The target is N-acetylaspartate synthetase, the enzyme that acetylates aspartate. The site is an exposed, largely hydrophobic β-strand, together with the loops at its ends, neighboring strands and a nearby helix.

Target sequence: MWRLFRSCFWVAVLDGNVVGIVAARGNEEDNTLELRRMSVDSKYRGKGIAKALGRKVLEFAMLNNYSSVVLGTTAVKVAAHKLYESLGFKHVGIVEHYTLPGMTHSLLERVFFQLRYHRYRLQLREE

Starting design, a 70-residue minibinder: NDDDDPDRPGNVEVLSRGRLYLYPIGNVDLSKVSRKIIDFLRDYFRRVRDVEGEPLDEDEERFLARAEAQ

Structure prediction before any mutation:
């Protein structure tokens, strides 16, 4: 695998304004690219910016020979789920909860468990 | 002030009304990035860390440190 970067960002500028961001972070051990930090200014939503940013991550993954692109989002972000499905991501699972180091409070565990983390994957290479 | 930098590696698909810029954030040369973009990214990463409480990765921490030193 020949890769020059571990973490990359794309910044969308529209009419002189920074309106969105997406990041990608490579994992060489399993040859996956994690899509991270997708965010579009609320005043600029509905213009296809998030989809363009997501396509850029997919293009980057293909050009750099990553096997798949992965991401996670919470269940409450319905628009995010629809966006990633429109890009070709498939829902592959739910992470039920996280264990925090030194956790001593069951209420925090219950809140974190209720914020279910949905995993998505777009397979670029079958193997 | 230079709001666009078409010379950056991994540049730039033109949207119908704007541009997408690629930055290899872990080792980007900040002297080649517009001040507006640096300010946005600095403020964004501060918000993620300080308001949303999400950890930054090593590359993001390095970028934020460089951006704050500007």
């Amino acid at each position: 695998m020949w890769r020059l970067f571990r973490s990359c960002f794309w910044v969308a500028v529209l009419d002189g304004n920074v309106v969105g961001i997406v990041a990608a972070r490579g994992n060489e051990e399993d040859n996956t690219l994690e899509l991270r930090r997708m965010s579009v200014d609320s005043k600029y939503r509905g213009k296809g910016i998030a989809k363009a940013l997501g396509r850029k991550v997919l293009e980057f993954a293909m050009l750099n020979n990553y096997s798949s692109v992965v991401l996670g989002t919470t269940a409450v972000k319905v628009a995010a789920h629809k966006l990633y499905e429109s890009l070709g991501f498939k829902h592959v699972g739910i992470v039920e909860h996280y264990t925090l180091p030194g956790m001593t409070h069951s209420l925090l565990e219950r809140v974190f468990f209720q914020l279910r983390y949905h995993r998505y994957r777009l397979q670029l290479r079958e193997e | 002030n230079d709001d666009d930098d078409p010379d950056r590696p991994g540049n730039v698909e033109v949207l119908s009304r704007g541009r997408l810029y690629l930055y290899p954030i872990g080792n980007v040369d900040l002297s080649k990035v517009s001040r507006k973009i640096i300010d946005f990214l600095r403020d964004y990463f501060r918000r993620v860390r300080d308001v949303e409480g999400e950890p930054l990765d090593e590359d993001e921490e390095r970028f934020l440190a460089r951006a704050e030193a500007q």

The binder pairs its own strand with target F9 to V13, while its second and third helices cover adjoining side chains. All structures and binding effects here are a model's plausible estimates, not measurements. Each mutant is made from, and compared with, the best design so far, called the working design.

The mutation E60H changes a glutamate in the binder's third helix that rests on target F9 and forms salt bridges with target R36 and R37. Predicted affinity is lower. Histidine keeps the F9 contact but loses the bridges, and the binder shifts, giving up part of its strand pairing. A negative charge probably suits this spot between arginines.

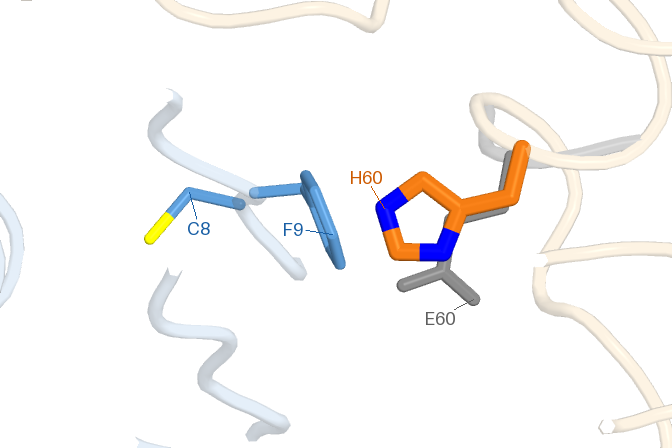
E60H near target C8 and F9, with the old side chain gray, the new one orange and target residues blue. Here and below, any dashes link polar atoms that lie close in one sampled model; the discussion ignores those that don't recur across predictions.

Y21L alters a binder strand residue whose backbone hydrogen-bonds to target V11 and whose ring lies against V13. Predicted affinity is essentially unchanged, and the mutation is not kept. Leucine makes its backbone bond to V13 instead, suggesting that pairing here does not require a ring.

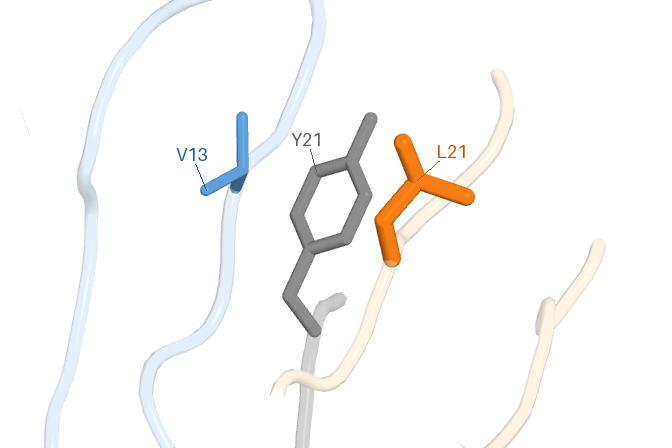
Y21L beside target V13.

In the binder's second helix, F40 covers target V18 and I21. The mutant F40L is disfavored by the calculation. Leucine still meets V18 but no longer I21, so the longer reach of phenylalanine seems useful on this hydrophobic patch.

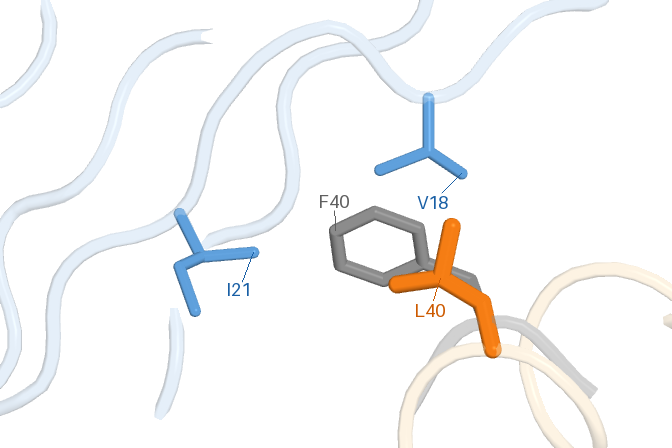
F40L with target V18 and I21.

I25V trims the residue just past the binder's strand, which bonds to the backbone of target S7 and leans on F9. The predicted effect is positive, and this mutant becomes the working design. The binder shifts: V25 bonds to the backbone of F9, Y21 pairs with V13, and L20 moves toward target L14 and I49. The smaller side chain may let the strands settle together more comfortably.

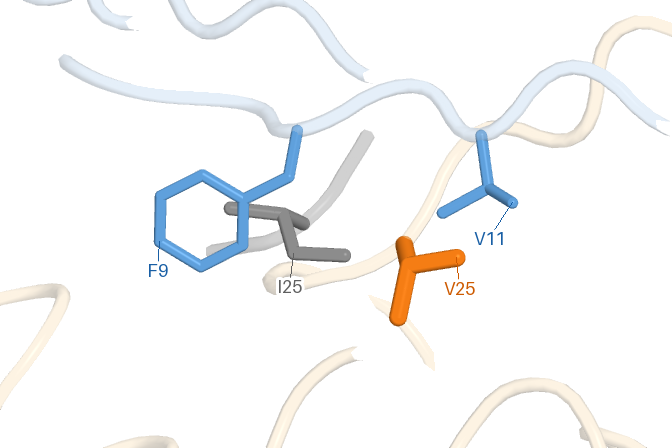
I25V with target F9 and V11.

L41F puts a ring in the second helix, where leucine touches target V11 and I21. Predicted affinity is much lower. Phenylalanine keeps these contacts and adds F9, so the contacts alone do not explain the drop. The ring may crowd the space between helix and sheet.

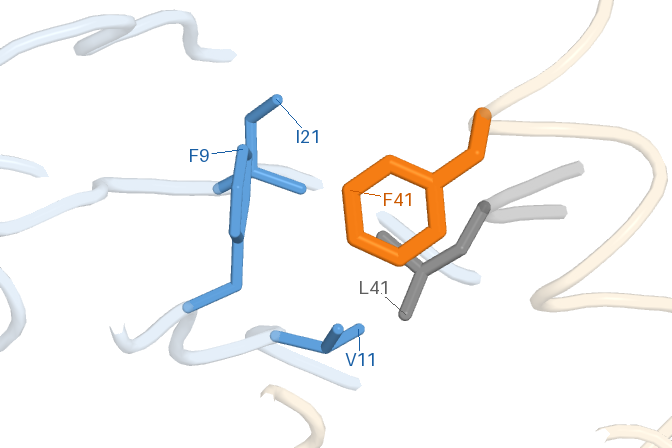
L41F among target F9, V11 and I21.

Binder R19, at the start of the strand, only grazes target V13, L14 and D15. For R19K, the predicted effect is negative. Lysine has the same charge and is equally peripheral. Binder F63 loses touch with target F9 some distance away, but no local cause is apparent.

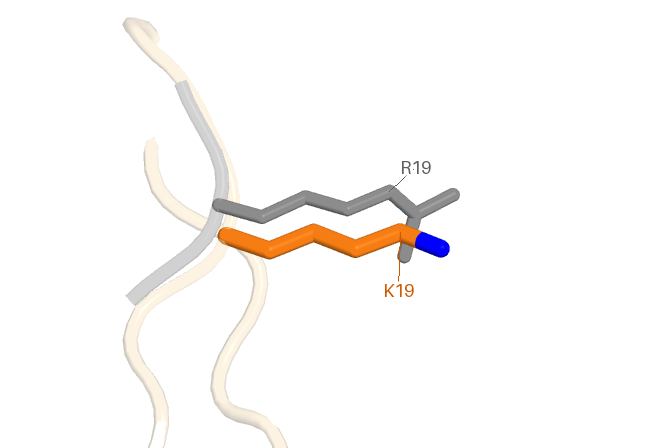
R19K, with no target residue near enough to be drawn.

K36N replaces a second-helix lysine that hydrogen-bonds to the backbone of target G16. The calculation disfavors it. Asparagine preserves the bond, while binder L41 loses contact with target I21. Lysine's length or charge may matter in a way that the bond alone does not reveal.

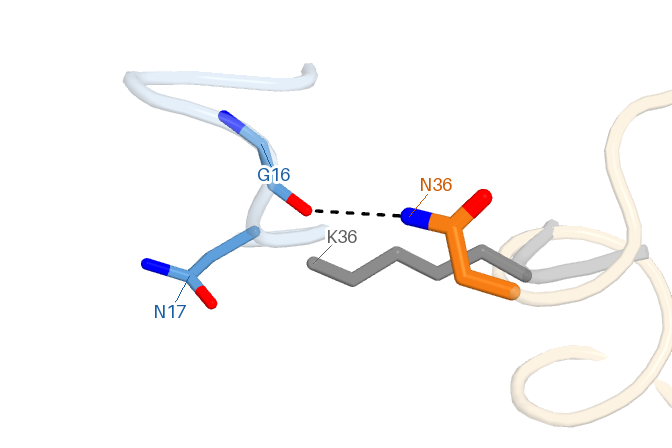
K36N near target G16 and N17.

V48I slightly enlarges a second-helix residue that sits at the fringe of target R37. The predicted effect is neutral, so valine stays. Isoleucine hardly reaches R37 either, and its extra carbon apparently finds nothing to cover.

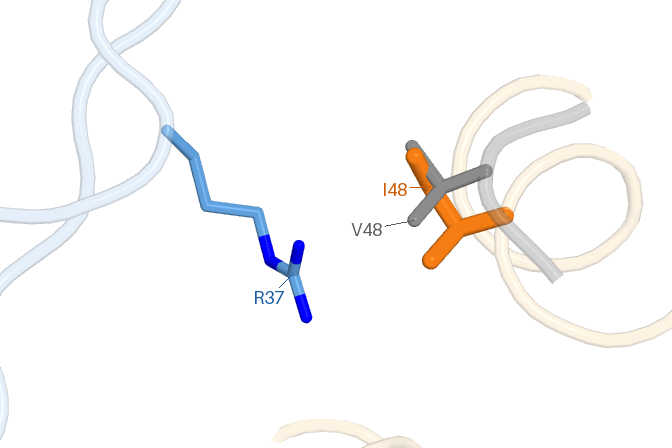
V48I near target R37.

Y21I returns to the strand tyrosine, now backbone-bonded to target V13. This mutant has lower predicted affinity. The binder shifts and the bond disappears, leaving isoleucine only loosely against V11 to V13. Leucine was tolerated here before I25V, so branching next to the backbone may be the difficulty, rather than loss of the ring.

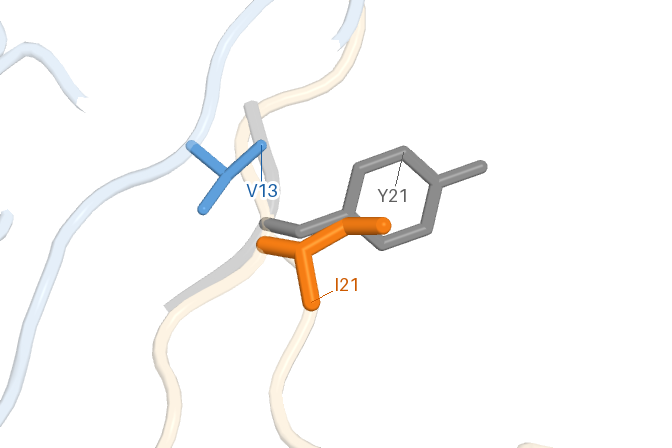
Y21I beside target V13.

On the other face of the strand, binder L20 contacts target L14 and I49. Shortening it, in L20V, is disfavored by the calculation. Valine meets A12 instead, and in the shifted pose binder L22 leaves target A52. Leucine's length probably helps span the gap to the target helix.

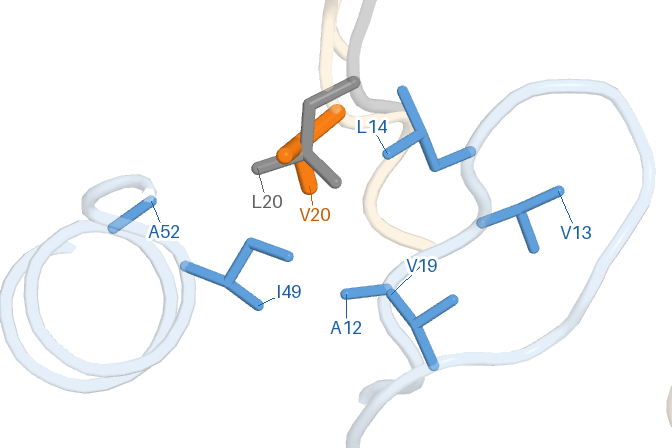
L20V with target A12, L14, I49 and A52.

I37V removes a carbon from a second-helix residue lying on target V11. The predicted effect is negative. Valine still touches V11, but binder L41 parts from target I21, and L20 from L14. Although other contacts form, the smaller residue may support the surrounding packing less well.

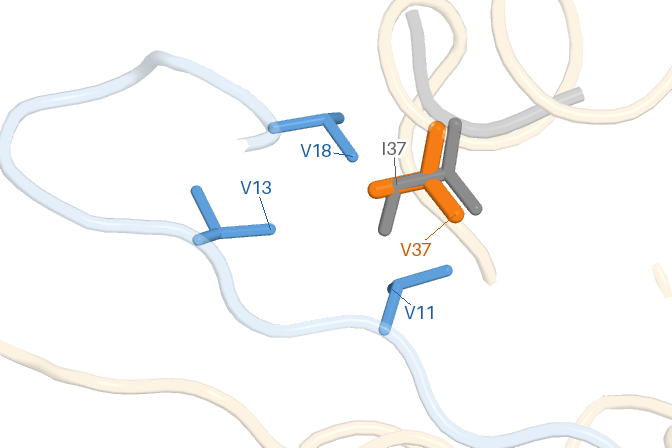
I37V with target V11, V13 and V18.

G18L adds a side chain in the loop before the binder's strand, where glycine makes only a glancing approach to target L14. Predicted affinity is higher, and the mutation joins I25V in the working design. Leucine nestles against L14 and I49, taking over from L20 as the binder moves, and N11 and V14 of the first helix reach target K47. Burying more of this hydrophobic patch is the likely benefit.

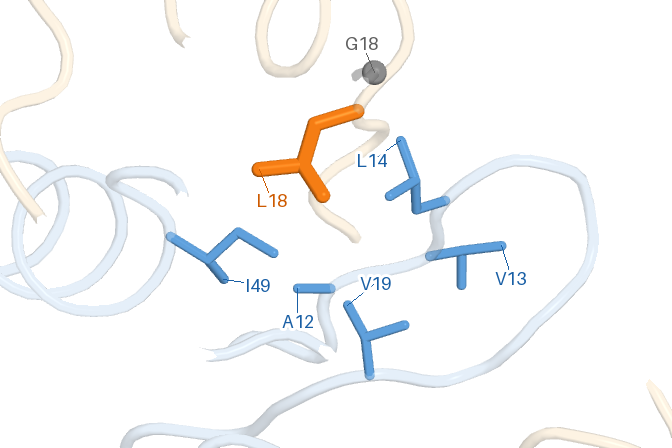
G18L with target A12, L14 and I49.

E54D shortens an acidic residue in the loop after the second helix, which is only marginally in contact with target R37 and Y117. Predicted affinity stays about level, and glutamate is retained. Aspartate does form a salt bridge with R37, but a bridge exposed to water may barely repay the cost of desolvating its charges.

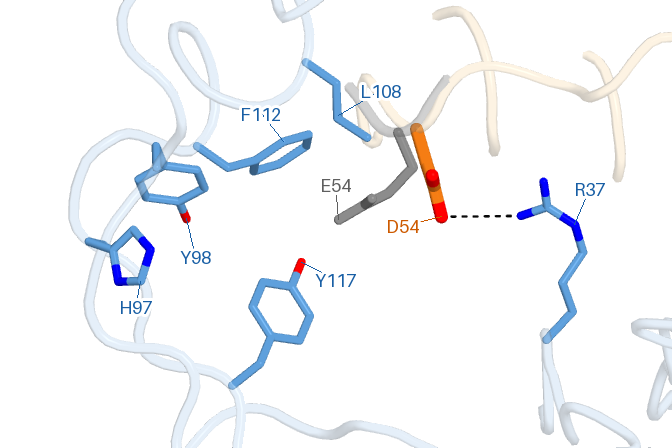
E54D with target R37 and Y117 among its neighbors.

Binder L22, in mid-strand, lies against target C8 and W10. The calculation disfavors L22P. Proline retains W10 but loses C8. It also lacks a backbone NH and restricts the chain's angles, which probably makes it a poor fit within a paired strand.

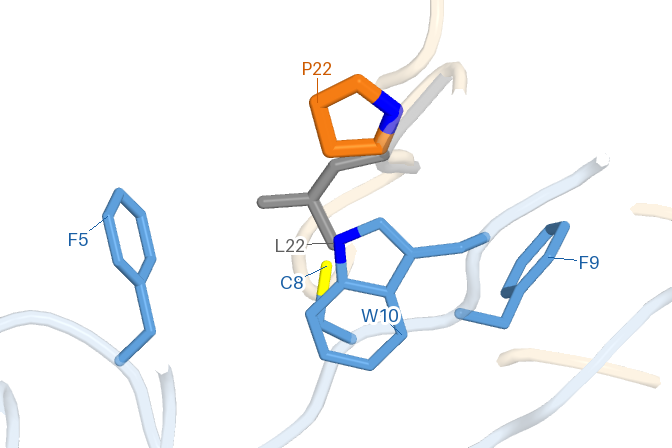
L22P with target C8 and W10.

P24D changes the end of the binder's strand, where proline touches target F5. It is favored by the calculation and carried into the working design. Aspartate forms a salt bridge with target R6, and binder D57 and D59 gain hydrogen bonds to S7, though some hydrophobic contacts with C8 and F9 are lost. Polar pairing appears to suit this loop, and removing proline may also free the backbone.

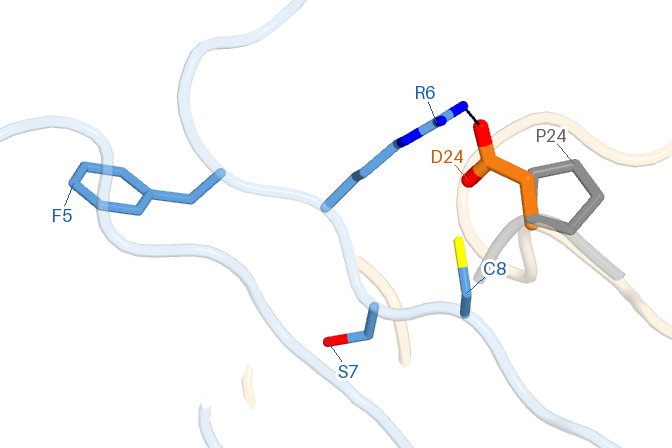
P24D beside target F5, R6 and S7.

L18F enlarges the binder's loop leucine, which now contacts target A12, L14 and I49. Predicted affinity is lower. The ring exchanges A12 for A52, while binder P6 and D7 lose their hold on target R55, and V14 leaves L14. Glycine seems too small for this patch, and phenylalanine bulky enough to displace its neighbors.

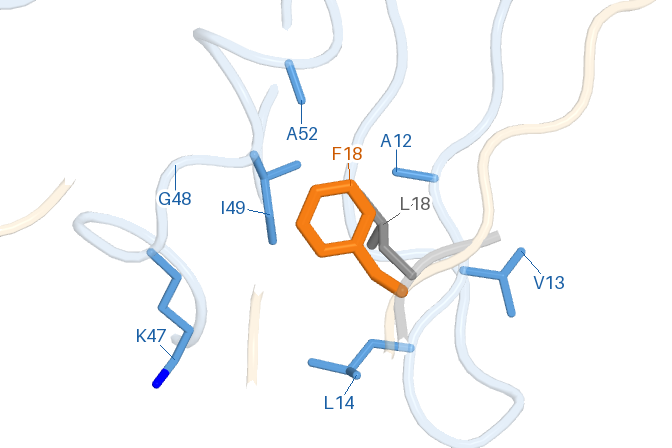
L18F with target A12, L14, I49 and A52.

In the binder's first helix, N11 rests against target K47. For N11Y, the predicted effect is negative. Tyrosine keeps that contact and adds a hydrogen bond to the backbone of G46, but the salt bridge from binder D7 to target R55 and the bond from D59 to S7 are lost. These losses may outweigh the local gain.

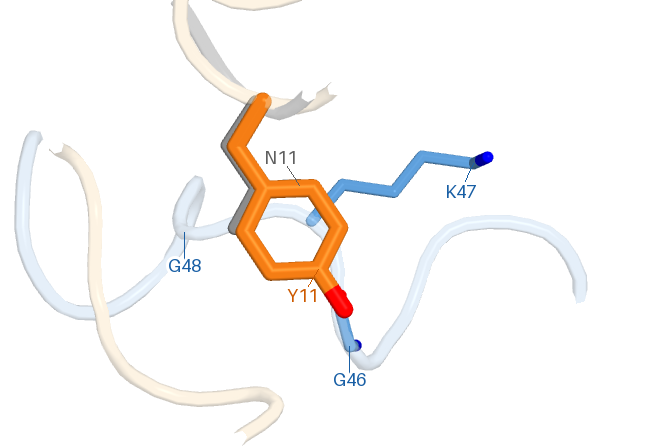
N11Y against target G46, K47 and G48.

The best design overall is I25V/G18L/P24D. Its predicted affinity is far higher than that of the starting design, and its interface is modelled with confidence.

Final sequence: NDDDDPDRPGNVEVLSRLRLYLYDVGNVDLSKVSRKIIDFLRDYFRRVRDVEGEPLDEDEERFLARAEAQ

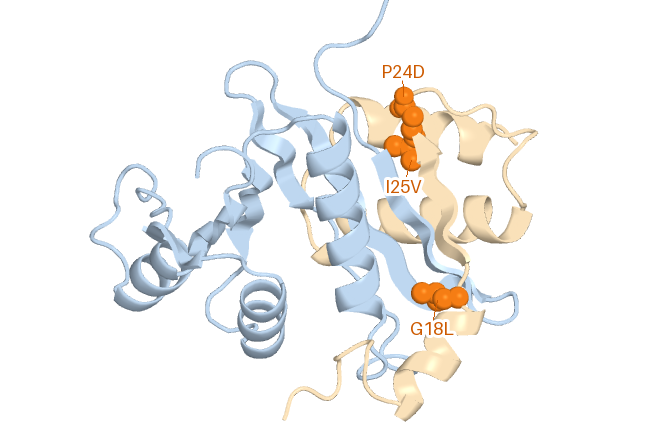
The final complex, with the target pale blue, the binder pale orange and the side chains that differ from the start as orange spheres.

For this target, the predictions favor a binder whose backbone pairs along target S7 to V13, using positions 19, 21, 23 and 25. On that stretch they prefer arginine at 19, leucine at 20 and 22, tyrosine at 21 (or perhaps leucine), and a compact valine at 25.

Hydrophobic side chains of the appropriate size cover both faces of the target's sheet. Binder L18 fits against target A12, L14 and I49, while I37, F40 and L41 cover F9, V11, V18 and I21. Around the edge, the calculation favors acids facing the target's arginines, with binder D24 at R6 and E60 at R36 and R37. It also prefers lysine to asparagine at 36, beside target G16.

The changes it disfavors are proline at 22, isoleucine at 21, shorter side chains at 20, 37 and 40, loss of the acid at 60, and aromatic rings at 11, 18 and especially 41. Conservative changes at 48 and 54 make little predicted difference. A new contact is most promising when the rest of the interface can accommodate it.